User: The target is a carboxymuconolactone decarboxylase-like domain-containing protein from Chloroflexota: MTQKHHPALAPMCFRKLKEVDPELGRVTGKFWATVWGTERALPPRYKYLIALGMALAAGRDRQATRELIKAYGAGATLDELRETFMLIPWNFGVSYFCSEVSTGTPMRALELIAELEGAGMTREAVVKQLKTRLKSQIGFEGE

The starting antibody Fv, with each chain numbered sequentially: VH: QVQLVQSGAEVKKPGASVKVSCKAFGYDFLSSLIHWVRQAPGQGLEWVGWIANREGITNYAQKFQGRVTMTRDTSISTAYMELSRLRSDDTAVYYCARQPLWRSYLPIWGQGTMVTVSS VL: DIQMTQSPSSVSASVGDRVTIACRASESIDNKLNWYQQRPGKAPQLLIYAASKLQSGVPSRFSGSGSGTDFTLTINSLQPEDFATYYCQQYLKLPRTFGGGTKLEIK

This is the structural model for those sequences.
């Protein structure tokens, strides 16, 4: 545990939900805070790593990239991220990994972390680069 | 085999600029950074900066900020370092060195380029 | 910036000797330290990374130790090709900084 949870990326859907139904938006916000925003049995770092694994398995490129950034921002190490990726060929097959994961945006994000962190950039600076360089792929517009 | 080949020696007058090239062979240029390190005659090693080859992201030592520009041309696997407003104390051998993806060390160095700044 | 101090600045030794070179960082760098060897007129060559891990192809007579602020490079049973200048370099923070070097000369 390195610190209290402040996600590197805000949940995308909350603004849309509040516009459709303000009560739905408010309830969803509480649900999110219960799952992600409090100290429970799993630290946020591990929850994001699990979410990354789930999104990779489901072939959800945008979500997987966002979960990876949030995991890294919450303190996940490069080794922890890499090991999460390595579960995919074991559980879902090498062919799936090669065709759907190895060429995807989540892999590019992992490689960018490896490159910049290895070159001496801080975690905070690397998160900034991830947001800038992958902006269109993660559906994020400025912060 | 993996190697970095640098451009030849340069003699420059104070106030001029120099651009040193570093061509990569035998590895994936995009999956690495190029560091530039200099060594004045009889002196130790001094880090100048790096460039991330895929993205073009750069980082320079503060001493060189405003005078150094690092670029690359990915189509020919070549990195460049340009140092402007040269002074006599910029006389040094300039090395490029490769940092592989997934590593934090410099296993492969170019042969060095002597830059001499004299009146 | 993290300052790296090497000692001694030079050392004279004979083939077969054991030599120890020290490197001290101005603040903790964990194990984020490389050792480079530079023979006269040649580019530096990586010997050791992560304070203690030998680069591929480096003879086992070289070893590195230390963490935090104090590090050593040890050369057991010196060979003629080991007479060179040795540099430490920290890679925890930018800018990457080198020690001043230790020149190893034949006695």
């Amino acid at each position: 545990m390195t610190q209290k949870h402040h996600p590197a990326l805000a949940p995308m859907c909350f603004r849309k939900l509040k516009e459709v139904d303000p009560e739905l938006g408010r309830v969803t916000g509480k649900f999110w805070a219960t799952v992600w925003g409090t100290e429970r049995a799993l630290p946020p770092r591990y929850k994001y790593l699990i979410a990354l694994g789930m999104a990779l398995a489901a072939g959800r490129d945008r979500q997987a990239t966002r979960e990876l950034i949030k995991a890294y921002g919450a303190g996940a190490t490069l080794d922890e991220l890499r090991e999460t990726f390595m579960l995919i060929p074991w559980n879902f097959g090498v062919s799936y990994f090669c065709s759907e994961v190895s060429t995807g945006t989540p892999m590019r994000a992992l490689e960018l972390i490896a490159e910049l962190e290895g070159a001496g950039m801080t975690r905070e600076a690397v998160v900034k680069q991830l947001k800038t360089r992958l902006k269109s792929q993660i559906g994020f517009e400025g912060e | 085999q993996v190697q970095l080949v640098q451009s030849g020696a340069e003699v420059k007058k104070p106030g001029a600029s120099v651009k040193v090239s570093c061509k990569a062979f035998g590895y994936d240029f995009l999956s690495s950074l190029i560091h530039w390190v200099r060594q004045a005659p009889g002196q130790g090693l001094e880090w100048v900066g790096w460039i991330a080859n895929r993205e073009g992201i750069t980082n320079y030592a503060q001493k060189f900020q405003g005078r150094v520009t690092m670029t690359r041309d990915t189509s020919i696997s070549t990195a460049y370092m340009e140092l402007s407003r040269l002074r006599s104390d910029d006389t040094a051998v300039y090395y490029c060195a490769r940092q592989p993806l997934w590593r934090s060390y410099l296993p492969i160095w170019g042969q060095g380029t002597m830059v001499t700044v004299s009146s | 910036d993290i300052q790296m101090t090497q000692s001694p600045s030079s050392v004279s030794a004979s083939v077969g000797d054991r030599v120890t070179i020290a490197c001290r960082a101005s603040e903790s760098i964990d194990n984020k330290l490389n050792w480079y060897q530079q023979r006269p007129g040649k580019a530096p060559q990586l010997l050791i990374y992560a304070a203690s891990k030998l680069q591929s192809g480096v003879p086992s007579r070289f070893s590195g130790s230390g963490s935090g602020t104090d590090f050593t490079l040890t050369i057991n049973s010196l060979q003629p090709e080991d007479f060179a200048t040795y540099y430490c370099q920290q890679y925890l923070k930018l800018p990457r900084t080198f020690g001043g070097g230790t020149k190893l000369e034949i006695k």

Model: Every structure and every gain or loss in binding here is a computed prediction, unconfirmed by experiment.

User: Suppose heavy E55H/S104W is introduced. What happens to binding?

Model: It is predicted to weaken sharply. In the parent, heavy E55 in CDR-H2 rests against target L112, near the like charge of target E115, while heavy S104 in CDR-H3 hydrogen bonds to the backbone of target G118. The mutant has no reliable pose. Tryptophan may be too bulky for the serine's place, but either mutation could be responsible.

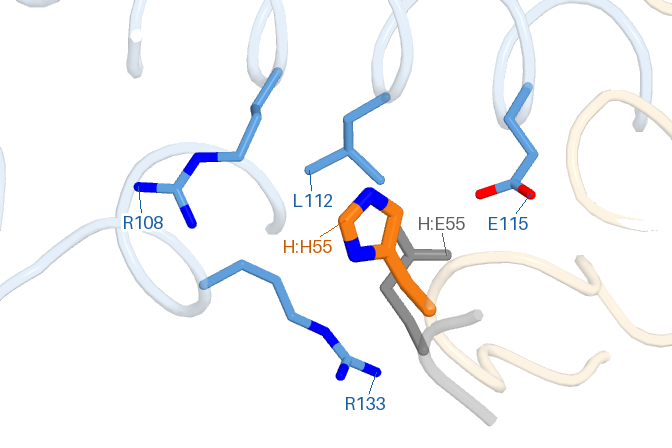
Heavy E55H, with the old side chain in gray, the new one in orange, and target R108, L112, E115 and R133 in blue. Dashes in these pictures mark polar contacts in a single prediction; some don't hold up in repeat predictions, and the text doesn't count them.

User: Does the heavy R54H/I57V mutant outperform the parent?

Model: No, it is predicted to underperform badly. In CDR-H2, heavy R54 only grazes target E111 and E115, but heavy I57 lies against target L116, Q129 and R133. Valine is one carbon smaller and might loosen that packing, though the mutant's placement is uncertain and the two effects cannot be separated.

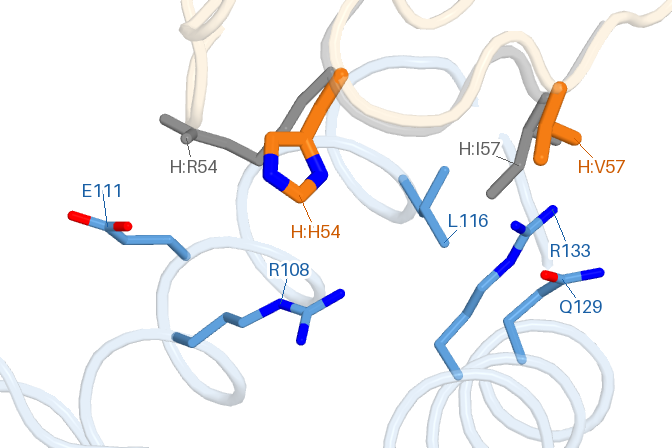
Heavy R54H/I57V laid onto the parent's pose, with target R108, E111, L116, Q129 and R133.

User: Can I order heavy R54F/Q99R without worrying about losing binding?

Model: No, predicted binding drops steeply. Heavy Q99 in CDR-H3 hydrogen bonds to the backbone of target G118 and contacts target A119. A longer, charged arginine may not fit there, while phenylalanine at heavy 54 removes a positive charge near two target glutamates. With no dependable model of the complex, both remain possible causes.

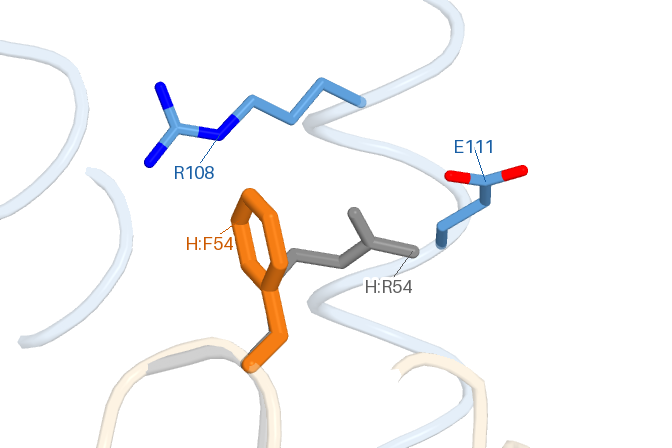
Heavy R54F laid onto the parent's pose, with target R108 and E111.

User: What does heavy S32H do to affinity?

Model: Nothing meaningful; predicted affinity holds steady. Serine and histidine at this CDR-H1 position both just brush target E115. Elsewhere, heavy E55 gains a salt bridge with target R108 and heavy L33 loses its contact with target A119, changes that may offset each other. The mutation is not kept.

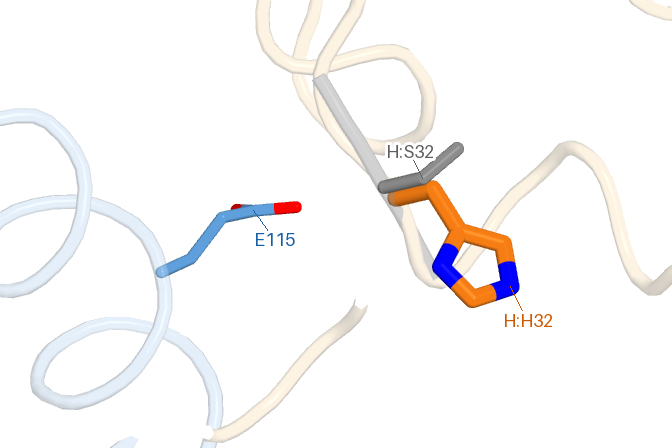
Heavy S32H, with target E115.

User: Suppose heavy R103H goes in. How does binding respond?

Model: Little change is predicted. Either side chain at this CDR-H3 position makes only glancing contact with target G118, which suggests the arginine contributes little. The starting design remains the parent.

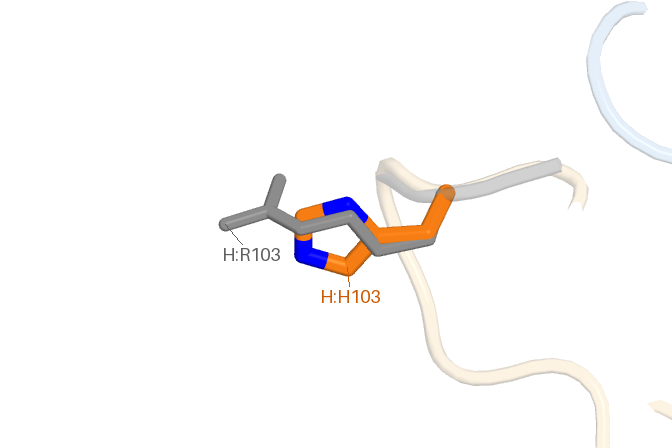
Heavy R103H, with no target residue close enough to draw.

User: Does heavy R54Y with light L94Y bind better than the parent?

Model: No, it is expected to bind far worse. Light L94 in CDR-L3 sits against G120 in a target loop, where a larger tyrosine might crowd the backbone. Heavy R54Y also removes the charge near target E111 and E115. The mutant cannot be placed with confidence, and neither mutation can be singled out.

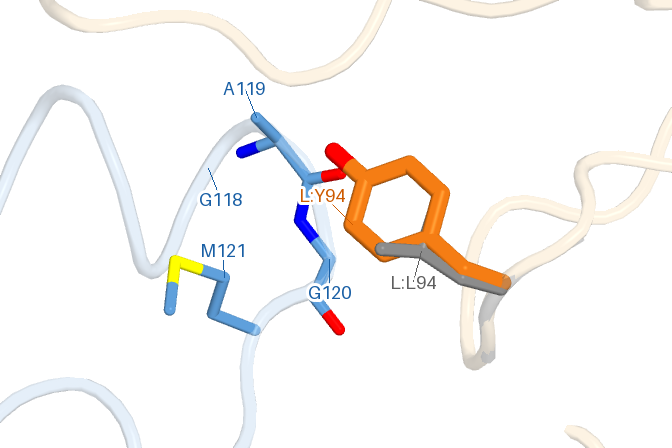
Light L94Y laid onto the parent's pose, with target G118, A119, G120 and M121.

User: Can I order heavy L101N without risking binding?

Model: No, the prediction is a large loss. Heavy L101 in CDR-H3 lies along target E111 and E115, one helical turn apart. Although glutamates have charged tips, their carbon stems offer nonpolar surface. Polar asparagine probably covers that surface poorly, though there is no trustworthy mutant pose to show it.

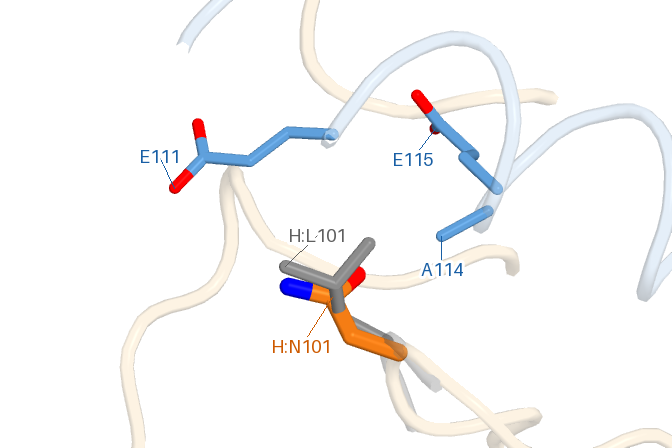
Heavy L101N laid onto the parent's pose, with target E111, A114 and E115.

User: What does heavy S31R with light K93G do to affinity?

Model: It raises predicted affinity. Neither original residue contacts the target steadily. Now heavy R31 in CDR-H1 forms a salt bridge with target E111, and light G93 in CDR-L3 skims target G120. Heavy R54 and E55 also gain salt bridges with target E111 and R108, respectively, and light R96 settles against target A119. Better charge pairing is a plausible reason, although neither mutation is tested alone. This mutant becomes the parent.

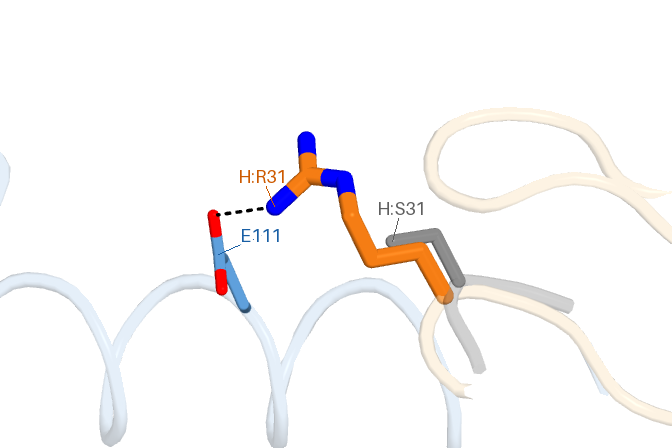
Heavy S31R, with target E111.

User: Suppose light Y91S is added. What happens to binding?

Model: It is predicted to improve. Neither tyrosine nor serine at this CDR-L3 position keeps in touch with the target, so the contacts do not explain the gain. A smaller side chain might let the neighbouring loops sit differently. The mutation is carried forward.

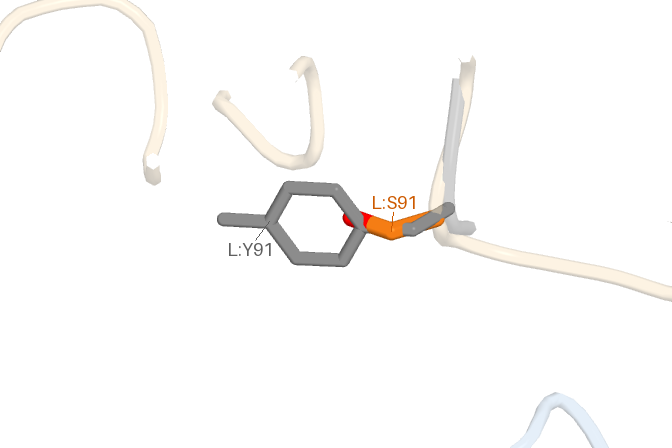
Light Y91S, with no target residue close enough to draw.

User: Does heavy A52K/W102A outperform this parent?

Model: No, its predicted binding falls far short. Heavy W102 in CDR-H3 spans target L78, R82, L110 and A114, a helical patch that alanine is too small to cover. Heavy A52 in CDR-H2 lightly touches target E115 and L116, and lysine may lack room there. No convincing pose emerges, and the pair leaves the cause unresolved.

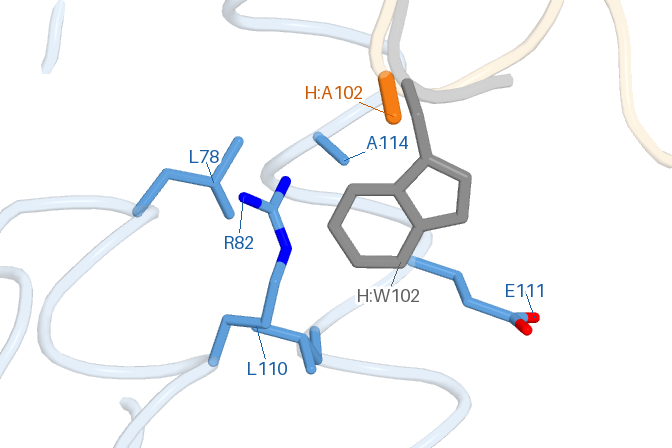
Heavy W102A laid onto the parent's pose, with target L78, R82, L110, E111 and A114.

User: Can I order heavy E55Y with light R96W and expect to keep binding?

Model: Yes, binding is predicted to improve. Heavy Y55 keeps the glutamate's packing against target L112 and R133, though a backbone hydrogen bond with that arginine is lost. In CDR-L3, light R96 hydrogen bonds to the backbone of target G118; light W96 bonds to the backbone of target A119 instead and retains the packing there. Heavy A52 also gains packing against target E115, and heavy S104 regains its hydrogen bond to target G118.

The rings may suit these partly nonpolar surfaces better than charged side chains do, but the credit belongs to the pair. Both mutations join the parent.

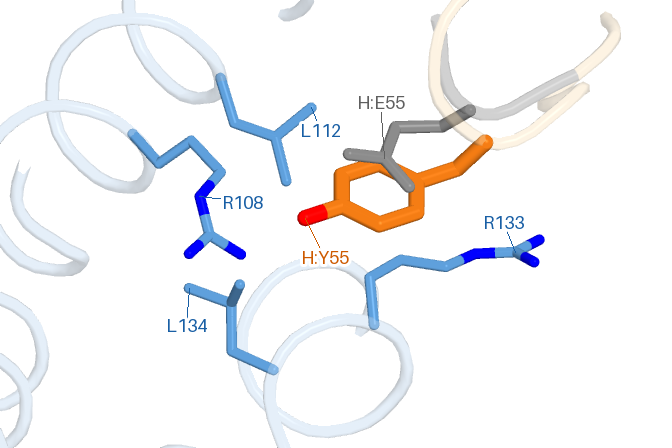
Heavy E55Y, with target R108, L112, R133 and L134.

User: What does heavy R103E do to affinity?

Model: Nothing appreciable, by the prediction. Glutamate, like arginine, hardly reaches target G118. Together with the histidine result, this suggests that charge matters little here. The parent keeps its arginine.

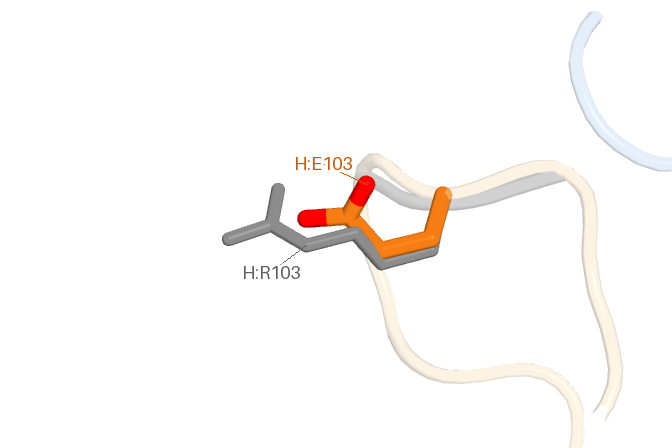
Heavy R103E, with no target residue close enough to draw.

User: Suppose heavy W102I is introduced. What becomes of binding?

Model: It is expected to weaken greatly. Isoleucine still meets target A114 but loses the tryptophan's contacts with target L78, R82 and L110. Heavy A52 and S104 also lose their packing against target E115 and G118, respectively. Being hydrophobic is apparently not enough, and the patch seems to need the breadth of the indole ring. The parent is unchanged.

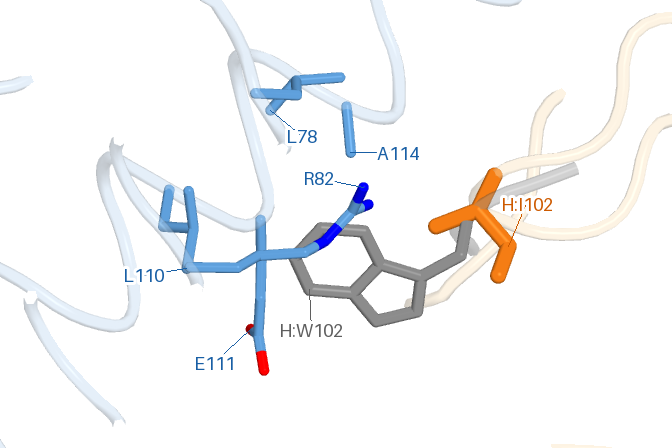
Heavy W102I, with target L78, R82, L110, E111 and A114.

User: Does the heavy L33Y/W102D mutant outperform the parent?

Model: No, it is predicted to underperform by a wide margin. Aspartate at heavy 102 puts a small, charged group where tryptophan covers a mostly nonpolar patch. Heavy L33 in CDR-H1 fits against target E115 and A119, where tyrosine may be too large. The isoleucine result suggests that losing the tryptophan could suffice, but this mutant has no reliable pose and the tyrosine's share is unknown.

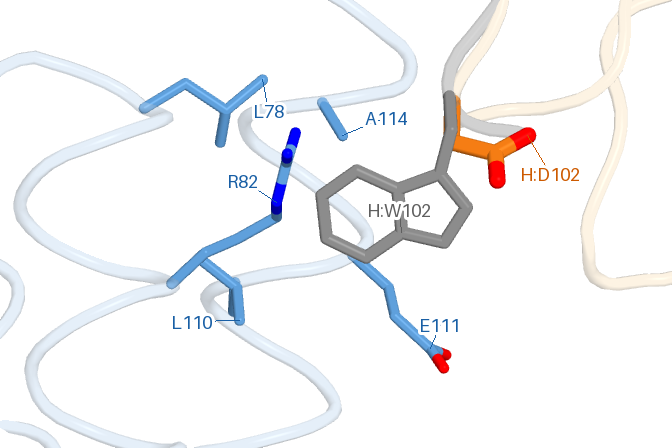
Heavy W102D laid onto the parent's pose, with target L78, R82, L110, E111 and A114.

User: Which design ranks best overall?

Model: The one carrying heavy S31R/E55Y and light Y91S/K93G/R96W. It is predicted to bind far better than the start, with moderate confidence in the modelled interface.

Its sequence: VH: QVQLVQSGAEVKKPGASVKVSCKAFGYDFLRSLIHWVRQAPGQGLEWVGWIANRYGITNYAQKFQGRVTMTRDTSISTAYMELSRLRSDDTAVYYCARQPLWRSYLPIWGQGTMVTVSS VL: DIQMTQSPSSVSASVGDRVTIACRASESIDNKLNWYQQRPGKAPQLLIYAASKLQSGVPSRFSGSGSGTDFTLTINSLQPEDFATYYCQQSLGLPWTFGGGTKLEIK

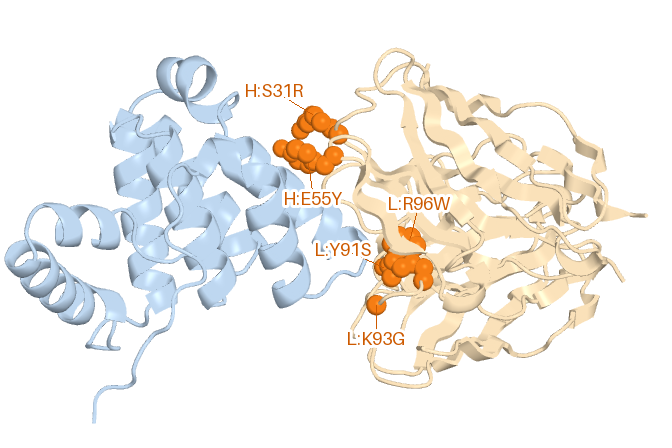
The whole final complex, with the target in pale blue, the binder in pale orange, and side chains that differ from the start as orange spheres.

User: What does this target want from a binder?

Model: The predictions favor broad nonpolar packing on its helices. The clearest cases are tryptophan at heavy 102, over target L78, R82, L110 and A114, and leucine at heavy 101, along target E111 and E115. Heavy L33, A52 and I57 extend that surface.

Around target G118 to M121, the models favor a close fit with hydrogen bonds to the target's backbone. Heavy Q99 and S104 bond to target G118, heavy W50 and light W96 bond to target A119, and light L94 covers target G120 and M121.

They also favor arginine at heavy 31 facing target E111, together with glycine at light 93, and aromatic rings at heavy 55 and light 96, each supported only as a pair. Serine is preferred to tyrosine at light 91, while heavy 32 and 103 tolerate the substitutions tried.

The predictions argue against shrinking heavy W102 or making heavy L101 polar. More tentatively, since the evidence comes from double mutants, they disfavor replacing heavy R54, trimming heavy I57, or adding bulk at heavy 33, 52, 99 and 104 or light 94.